# A nanobody against a Chitinophagaceae DNA repair protein

One glutamate on the target, a DNA repair protein from Chitinophagaceae, meets the starting nanobody in three ways. It forms a salt bridge with an arginine, hydrogen-bonds to a loop backbone and lies against phenylalanine rings. The structures and binding effects described here all come from computation, and none has been measured.

Target sequence: MNIRLKPHQKIHIQSSSDIYQILQPIFRRYSKLDRDREHLWMMTLDGSQTVRKLELLGLGTQRTVLIDPMEVYHRALLRRAASIVVIHNHPSGSLKPSRADKTATEKLMEASRFLNIRLLDHLIISEDEYFSFLDQGVFETLAPDNDPGLETRKLIMFNSILAMD

Starting nanobody: DVQLVESGGGLVQPGGSLRLSCAASGFTLGDYRTGWFRQAPGKEREFIGTIGARGGGTWYAVSEKGRFTISRDNSKNTLYLQMNSLRPEDTAVYYCARGGGFLDGYGFDYWGQGTLVTVSS

The two are predicted to dock like this:
Amino acid sequence: MNIRLKPHQKIHIQSSSDIYQILQPIFRRYSKLDRDREHLWMMTLDGSQTVRKLELLGLGTQRTVLIDPMEVYHRALLRRAASIVVIHNHPSGSLKPSRADKTATEKLMEASRFLNIRLLDHLIISEDEYFSFLDQGVFETLAPDNDPGLETRKLIMFNSILAMD
Amino acid sequence: DVQLVESGGGLVQPGGSLRLSCAASGFTLGDYRTGWFRQAPGKEREFIGTIGARGGGTWYAVSEKGRFTISRDNSKNTLYLQMNSLRPEDTAVYYCARGGGFLDGYGFDYWGQGTLVTVSS
């Protein structure tokens, strides 16, 4: 289910806070009963790093919504996304990632590498706050061997050695 | 130009403590994810932990919980690693690192030259 963004909401994204600024008013417009259900959104961005689409991928009734990497990347490919952000809430309002959230994120990171569609962040949101996997360094603990910046890091280390001269 | 310069390494006895510093220049430290890594001789580089951009918290590798603490002093543009209860196995070159911008995704793109920590009696 697609969420229509207004023109001012299709701005360049520079931070996880920018994503939350888009999602918070959408989430607040739900009734209190609806906010107590788990929602899974995906935001797709194009090569110019502008928001292309925001989609509701899933809606839970009594438990967490499964984050299905196949469905996420199927939709991302249909949109020809350069990058994606995954967003969900917990019915409890908790911002803490669950074990299931972390396991699903590991799979999303693996698929991101193979498909060359960048996973920019995973957000857990509430009415007033958010948790960012990126800002909190969670990605680094999930996949130490799956570092998308490895080649750049090697180059930077090499340049740093040369700059010491 | 982005630079990270580690200091505070040296020889310390088992059970001792050491505080490493990482002076950042060319960028504002609080605007980026930053973290610490180490590499022992003959081993792969090991993730220690990160501190998020402004408003973010700290995150540690499971193996390092309880002994190491990451902090940041924005007024000095300096990242710290406090290491307690040091063991010979902590002997390594310690590196600080900075992530890219948001759109670069996760991972670390800028690295210091490292500072050697030797834990030996």

Numbering is sequential along each chain, with no antibody scheme. The glutamate is target E140, and its binder partners are R33, G107, F47 and F108. The binder's CDR2 loop lies along target Q136, V138 and T141, while CDR3 reaches hydrophobic target residues including I13, I19, M109 and L120.

Each mutant is compared with the parent sequence, meaning the best design so far. All mutations are in the binder, and target residues are labelled as such.

## CDR3 and the CDR2 tryptophan

Does G107->Y make this nanobody a better binder?

Result: No, it is predicted to be a far worse one. In the parent sequence, the backbone of G107 hydrogen-bonds to target E140. The mutant cannot be placed reliably on the target, so its contacts are unknown. A large ring may not fit where the loop runs so close to the target.

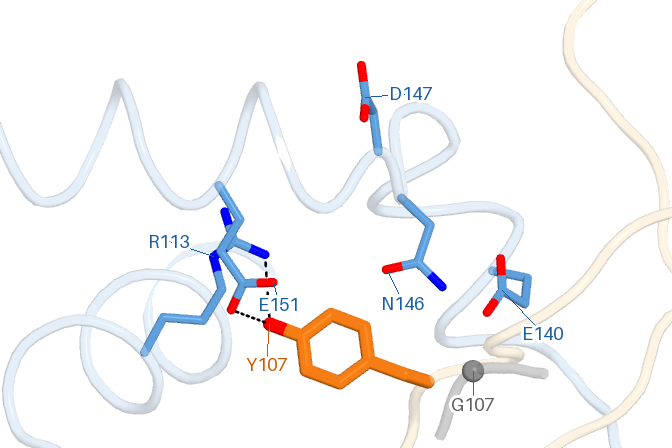
G107->Y, with the old residue in gray, the new one in orange and target R113, E140, N146, D147 and E151 in blue. The close-ups each come from a single predicted structure, whose polar contacts are dashed; only those that persist from model to model count as bonds in the text.

Does Y106->G + D109->Q leave binding unchanged?

Result: No, predicted binding drops sharply. Y106 rests against target M109 and F139 in the parent sequence, while D109 has no lasting contact. No dependable complex emerges for the mutant. Removing a ring from a hydrophobic patch is a plausible cause, but the two mutations are not separated here.

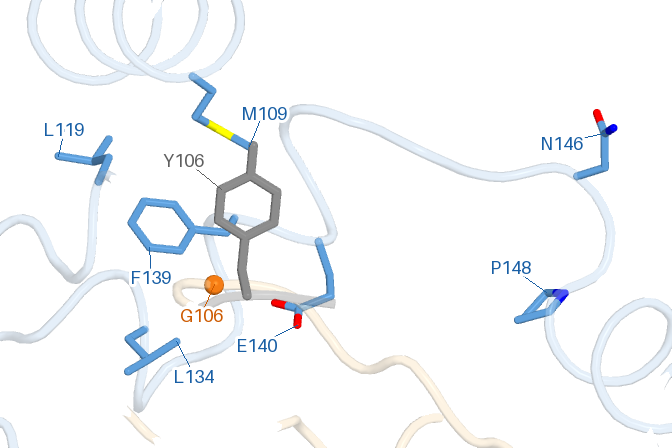
Y106->G, shown with target residues including M109, L134, F139 and E140.

Would W59->Y + G105->W be considered an affinity-maturing change?

Result: No, it severely erodes computed affinity. W59 lies on target V138 and T141, and G105 only grazes target R118, L120 and L134. How the mutant would sit is uncertain. Tyrosine may cover less surface at 59, tryptophan may crowd the loop at 105, or both.

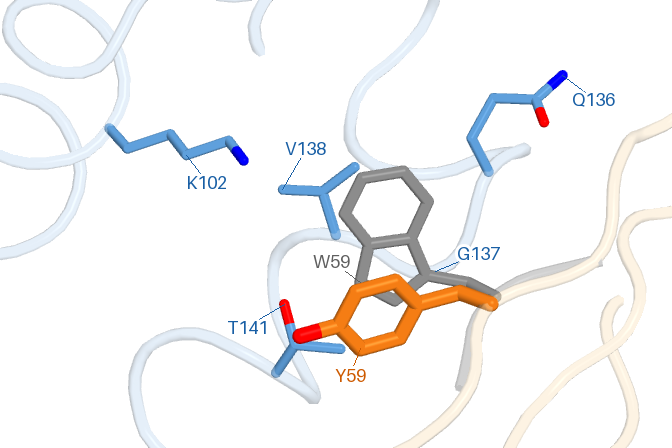
W59->Y, laid onto the parent's pose beside target K102, Q136, G137, V138 and T141.

How would you describe the impact of D104->Y on binding?

Result: Strongly negative, by prediction. D104 hydrogen-bonds through its backbone to target R118, and the mutant finds no convincing binding position. Tyrosine has the same backbone atoms, so that bond alone does not explain the loss. The short aspartate may help the loop hold its shape.

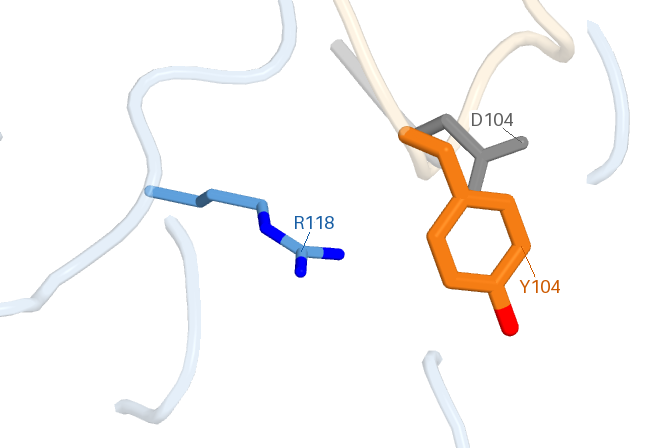
D104->Y beside target R118.

I need a binder at least as good as the parent sequence. Does T34->M + L103->F clear that bar?

Result: Yes, and it is predicted to surpass it by a wide margin. L103 touches only target Q49, whereas F103 also nestles against target I13, L45 and L120 and makes a backbone hydrogen bond to target R118. The binder shifts, so that A53 gains a backbone bond with target D135 and W59 trades target T141 for Q136.

The larger ring probably fills a hydrophobic patch that leucine leaves open. Position 34 makes no lasting contact with either side chain, but an indirect contribution cannot be excluded. Both mutations are carried forward.

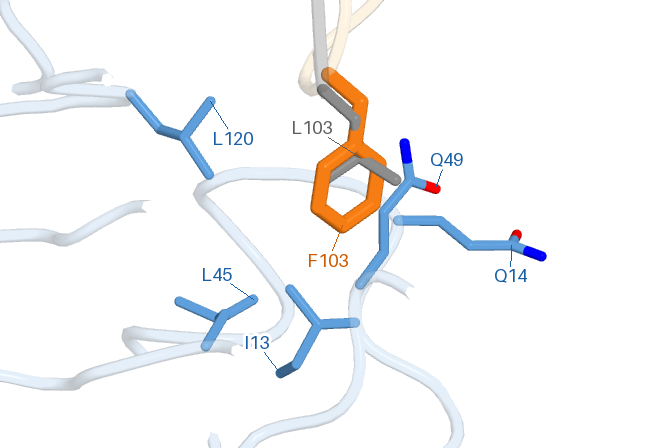
L103->F among target I13, Q14, L45, Q49 and L120.

## CDR2 beside target D135 and Q136

Could you tell me whether A53->I tends to improve or spoil binding?

Result: It tends to improve predicted binding. I53 keeps the backbone-to-backbone hydrogen bond with target D135 and now packs against that residue too, a contact that R33 gives up. The backbone bond from D104 to target R118 also returns. The branched side chain probably helps by adding contact around an existing hydrogen bond. I53 joins M34 and F103 in the parent sequence.

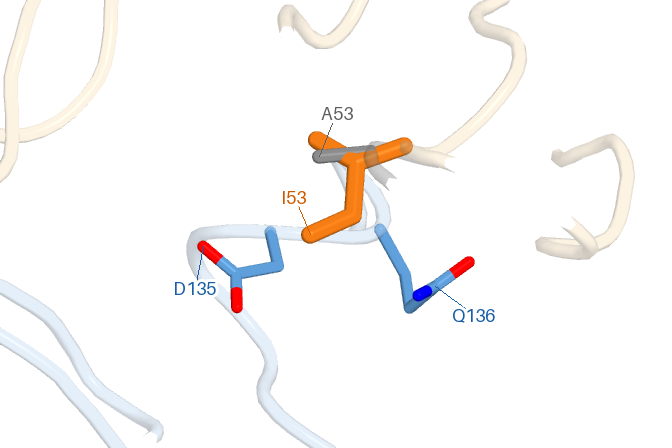
A53->I beside target D135 and Q136.

Does G56->S make the nanobody a better binder?

Result: No, a worse one is predicted. Glycine and serine both merely brush target Q136, but neighbouring G57 loses its backbone hydrogen bond to that residue, and Y106 stops packing against target D147. Glycine allows backbone angles that are costly for serine, so the turn may be disturbed.

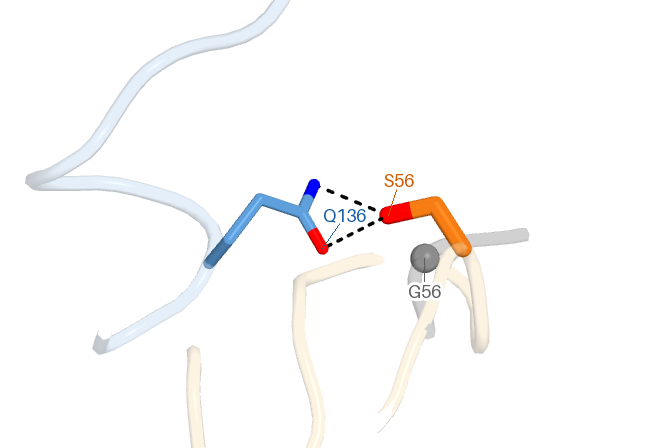
G56->S next to target Q136.

## Glycines and aromatic rings in the binding loops

Does G107->A leave binding unchanged?

Result: No, modelled binding goes down. The backbone hydrogen bond to target E140 disappears, and A107 makes no stable contact in its place. D104 loses contacts with target R118 and L150, while Y106 exchanges packing on target E140 for a bond to the backbone of target L119. As both alanine and tyrosine fare poorly, this position seems to need glycine's small size or flexibility.

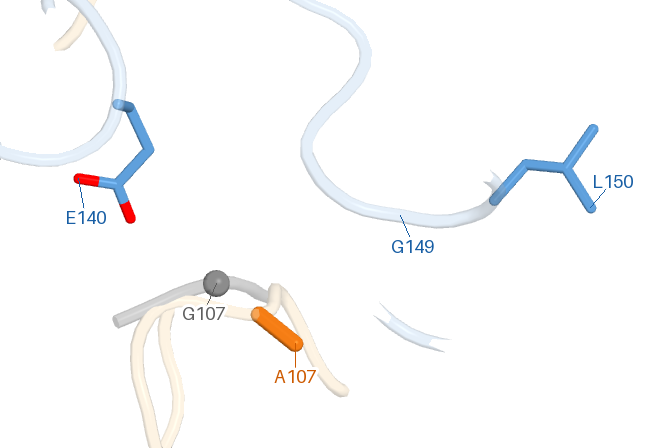
G107->A with target E140, G149 and L150.

Would G52->Q + F103->Q count as affinity maturation?

Result: No, predicted affinity erodes greatly. Q103 keeps target Q49 and the backbone bond to target R118, but leaves target I13, L45 and L120. Q52 presses on target D135, which glycine only skims. The binder moves, and T50 loses its hydrogen bonds to the backbone of target Q136 and G137. Either a polar amide at the hydrophobic patch or added bulk in CDR2 could be responsible.

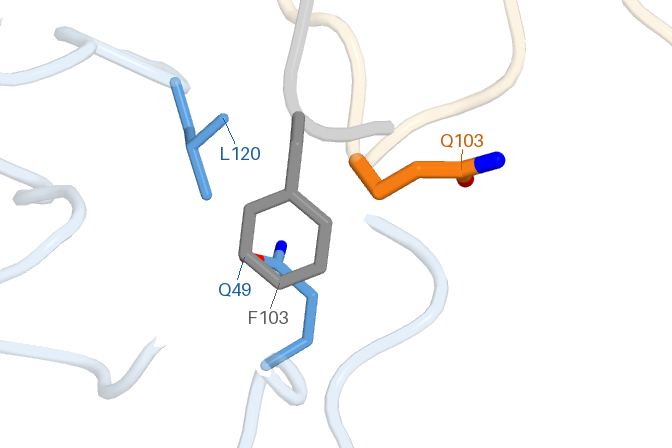
F103->Q near target Q49 and L120, with the parent laid onto the new pose.

What impact does F102->N + D104->Q have on binding?

Result: A very negative one is expected. F102 sits among target I13, Q14, S15, S16, I19, L120 and L134, whereas N102 scarcely reaches target Q14. Q104 gives up aspartate's salt bridge to target K154, its packing on target L150 and its backbone bond to target R118. The binder also shifts. The missing ring and the missing charge may both matter, though their shares are unknown.

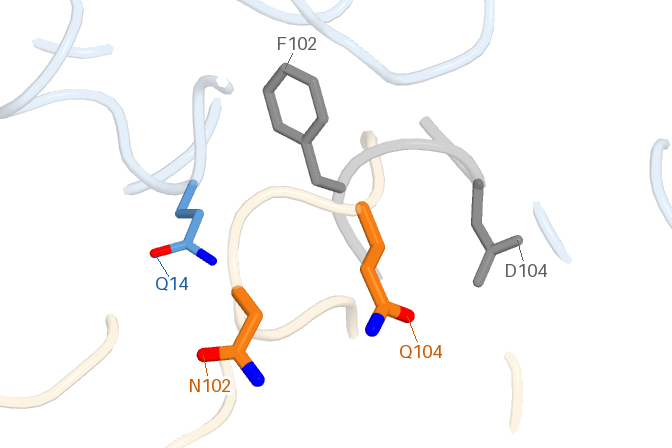
F102->N + D104->Q near target Q14, with the parent laid onto the new pose.

If the bar is to match the parent sequence, does G105->E clear it?

Result: No, its computed binding falls far short. G105 lightly touches target R118, L134 and L150. Glutamate only grazes target R118 and forms no salt bridge with it. The binder is displaced, costing F47 its contact with target T141 and T50 its bond to target Q136. There may be too little room here for a long, charged side chain.

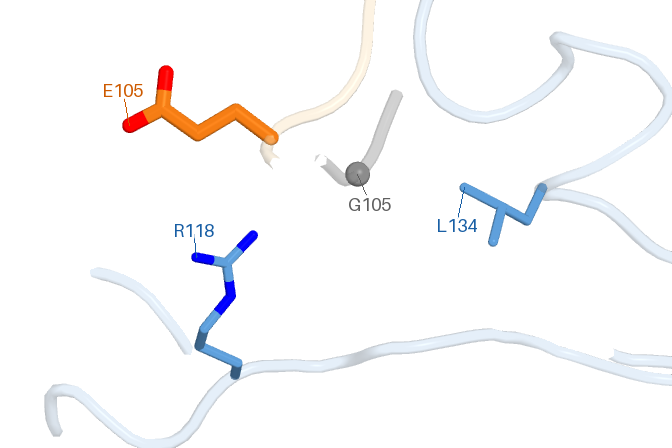
G105->E with target R118 and L134.

Does G100->K + F102->Y tend to improve binding or spoil it?

Result: It seems to do neither, with predicted binding about the same. Y102 retains most of phenylalanine's neighbours, losing target I13 and Q14 but gaining packing and a hydrogen bond with target D121. G100 just reaches target L150, and K100 has no regular partner. Hydrogen bonds lost at T50 and D104 may offset the new one. Neither mutation is carried forward.

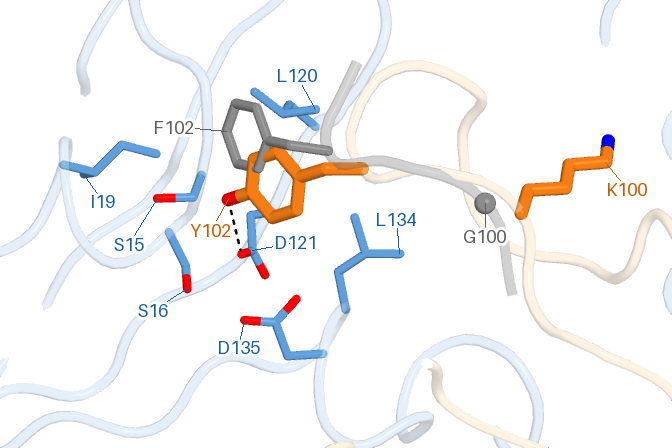
G100->K + F102->Y, with target residues including S15, S16, I19, L120 and D121.

Does F103->L + Y106->W make a better binder?

Result: No, the prediction is for a much worse one. Leucine again misses target I13, L45 and L120. W106 still covers target M109, F139, E140 and A143, but lacks tyrosine's hydrogen bonds to target D147 and the backbone of target L150. Both positions lose contacts, so neither can take all the blame.

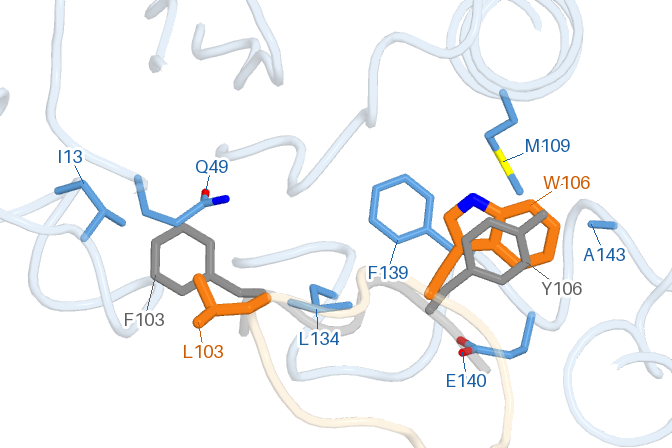
F103->L + Y106->W, with target residues including I13, Q49, M109, F139 and A143.

Is binding unchanged after F103->H + G107->P?

Result: No, it is predicted to fall steeply, and the mutant has no trustworthy placement on the target. Histidine is more polar than the phenylalanine that lies on target I13, L45 and L120. Proline stiffens the backbone and removes its amide hydrogen just where G107 bonds to target E140. Either could unsettle CDR3.

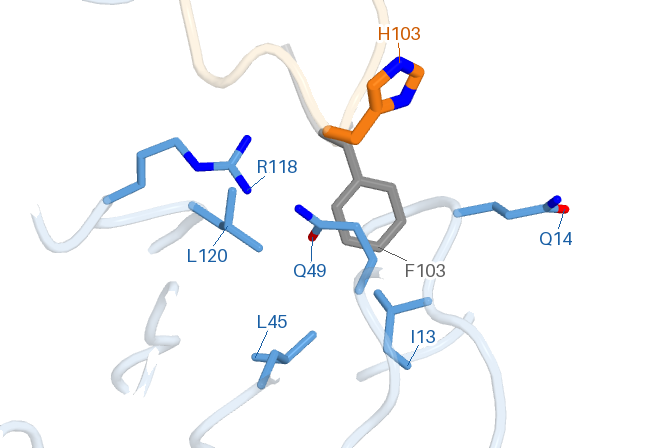
F103->H among target I13, Q14, L45, Q49, R118 and L120.

Would F103->Y be considered an affinity-maturing mutation?

Result: No, it erodes modelled affinity. Tyrosine adds hydrogen bonds to the backbone of target I13 and Q49, yet loses the packing on target L45. Backbone bonds from D104 to target R118 and from Y106 to target L150 also vanish. Accommodating the hydroxyl probably nudges the ring and its loop, at a cost the new bonds do not repay.

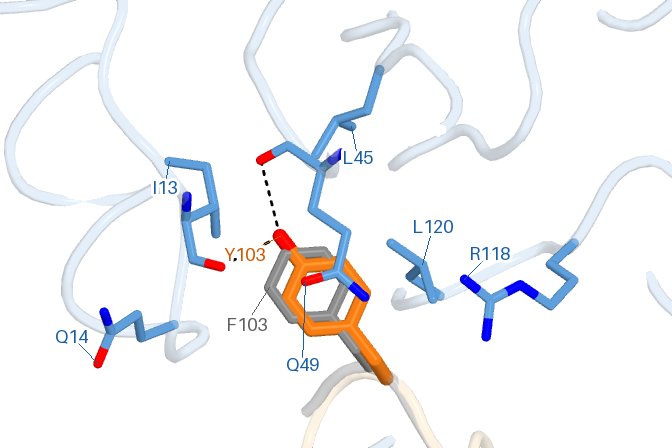
F103->Y among target I13, Q14, L45, Q49, R118 and L120.

## Around target D135, D147 and K154

How would you describe the effect of G52->D on binding?

Result: Strongly negative in the predictions. Glycine makes only glancing contact with target D135 and Q136, while aspartate brings a negative charge close to that of target D135. The binder repositions, and both the R33 salt bridge and the F47 packing at target E140 are lost. Repulsion is a likely contributor, and size may be another, since the mutant carrying neutral Q52 also shifts.

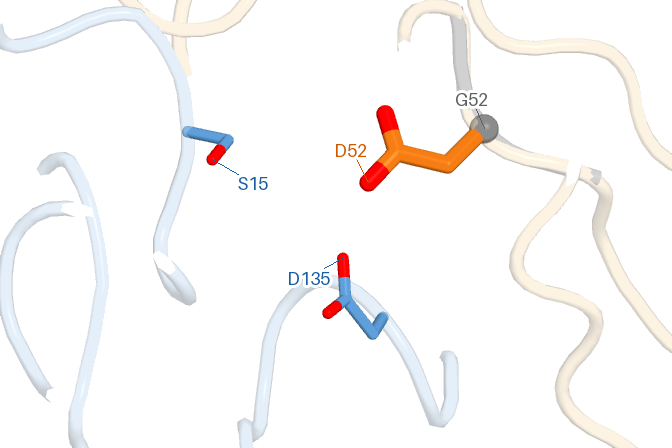
G52->D near target S15 and D135, with the parent laid onto the new pose.

I need to match or beat the parent sequence. Does Y106->G manage that?

Result: No, it is predicted to miss by a long way. Y106 spans target M109, F139, E140, A143, D147 and G149, with hydrogen bonds to target D147 and L150. Glycine leaves only faint contact with target L134 and E140. This single mutation suggests that the tyrosine is an anchor, supplying both a broad ring and a polar tip.

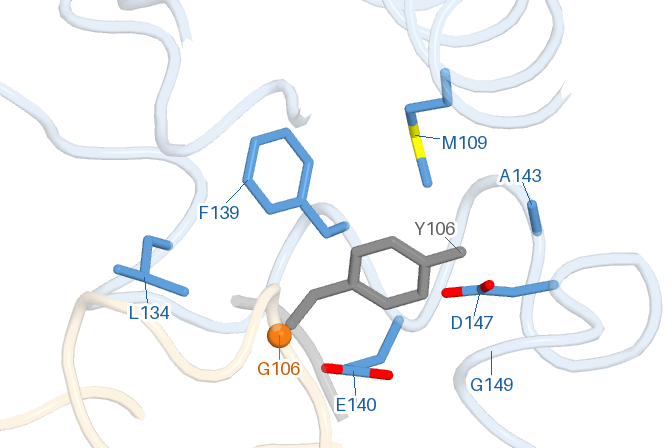
Y106->G, with target residues including M109, F139, E140, A143 and D147.

Could you say whether I53->P + D104->E improves or spoils binding?

Result: It spoils predicted binding badly. P53 still touches target D135 but loses the backbone bond, as might be expected without an amide hydrogen. E104 keeps the negative charge, yet loses the salt bridge to target K154 and the packing on target L150, and hardly meets target R118. Its extra carbon may misplace the charge, although this mutant cannot separate that effect from the proline's.

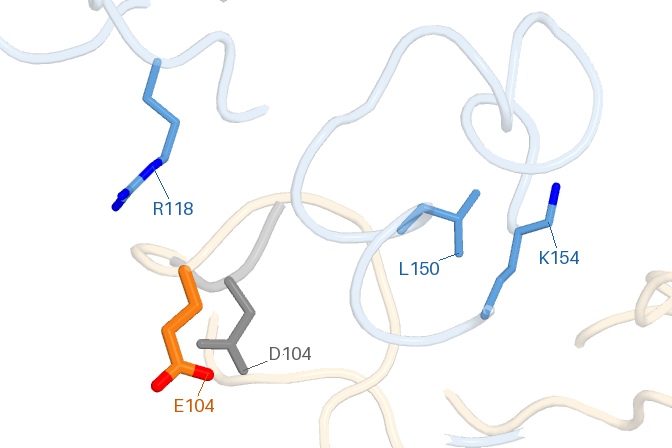
D104->E with target R118, L150 and K154.

## The whole interface

The best design in this ranked series carries T34->M + A53->I + L103->F. It is predicted to bind far better than the starting nanobody, and its interface is modelled with confidence.

Final sequence: DVQLVESGGGLVQPGGSLRLSCAASGFTLGDYRMGWFRQAPGKEREFIGTIGIRGGGTWYAVSEKGRFTISRDNSKNTLYLQMNSLRPEDTAVYYCARGGGFFDGYGFDYWGQGTLVTVSS

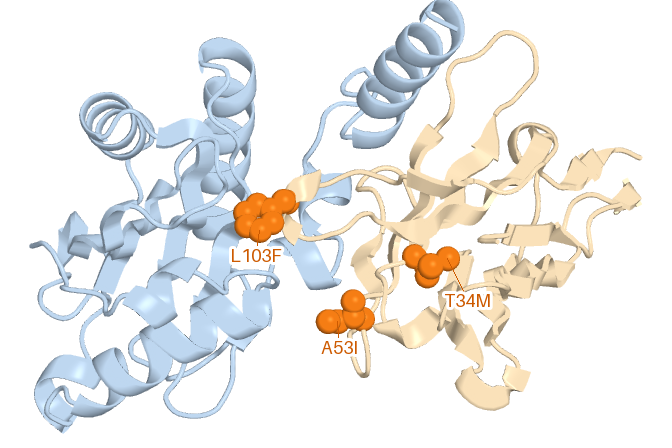
The whole final complex, with the target in pale blue, the binder in pale orange and binder side chains M34, I53 and F103 as orange spheres.

What does this target want from a binder?

The predictions favor three aromatic anchors in CDR3. F102 sits by target I13, I19, L120 and L134, and tyrosine appears tolerable there, at least alongside K100. Position 103 does best as phenylalanine, reaching target I13, L45 and L120, though its gain comes paired with M34. Y106 covers target M109 and F139 while hydrogen-bonding to target D147.

Around these anchors, they favor a short aspartate at 104 facing target K154, and an isoleucine at 53 that adds packing to its backbone bond with target D135. R33, F47 and F108 surround target E140, while T50, G57 and W59 hold the stretch from target Q136 to V138. These supporting roles are inferred from the modelled contacts, as none of the six is mutated alone.

The predictions also favor keeping glycine at 52, 56, 105 and 107, where sparse contact does not mean that a side chain is welcome. They argue against a negative charge beside target D135, against smaller or more polar residues at 103 and, less certainly, against proline where the binder's backbone hydrogen-bonds to the target.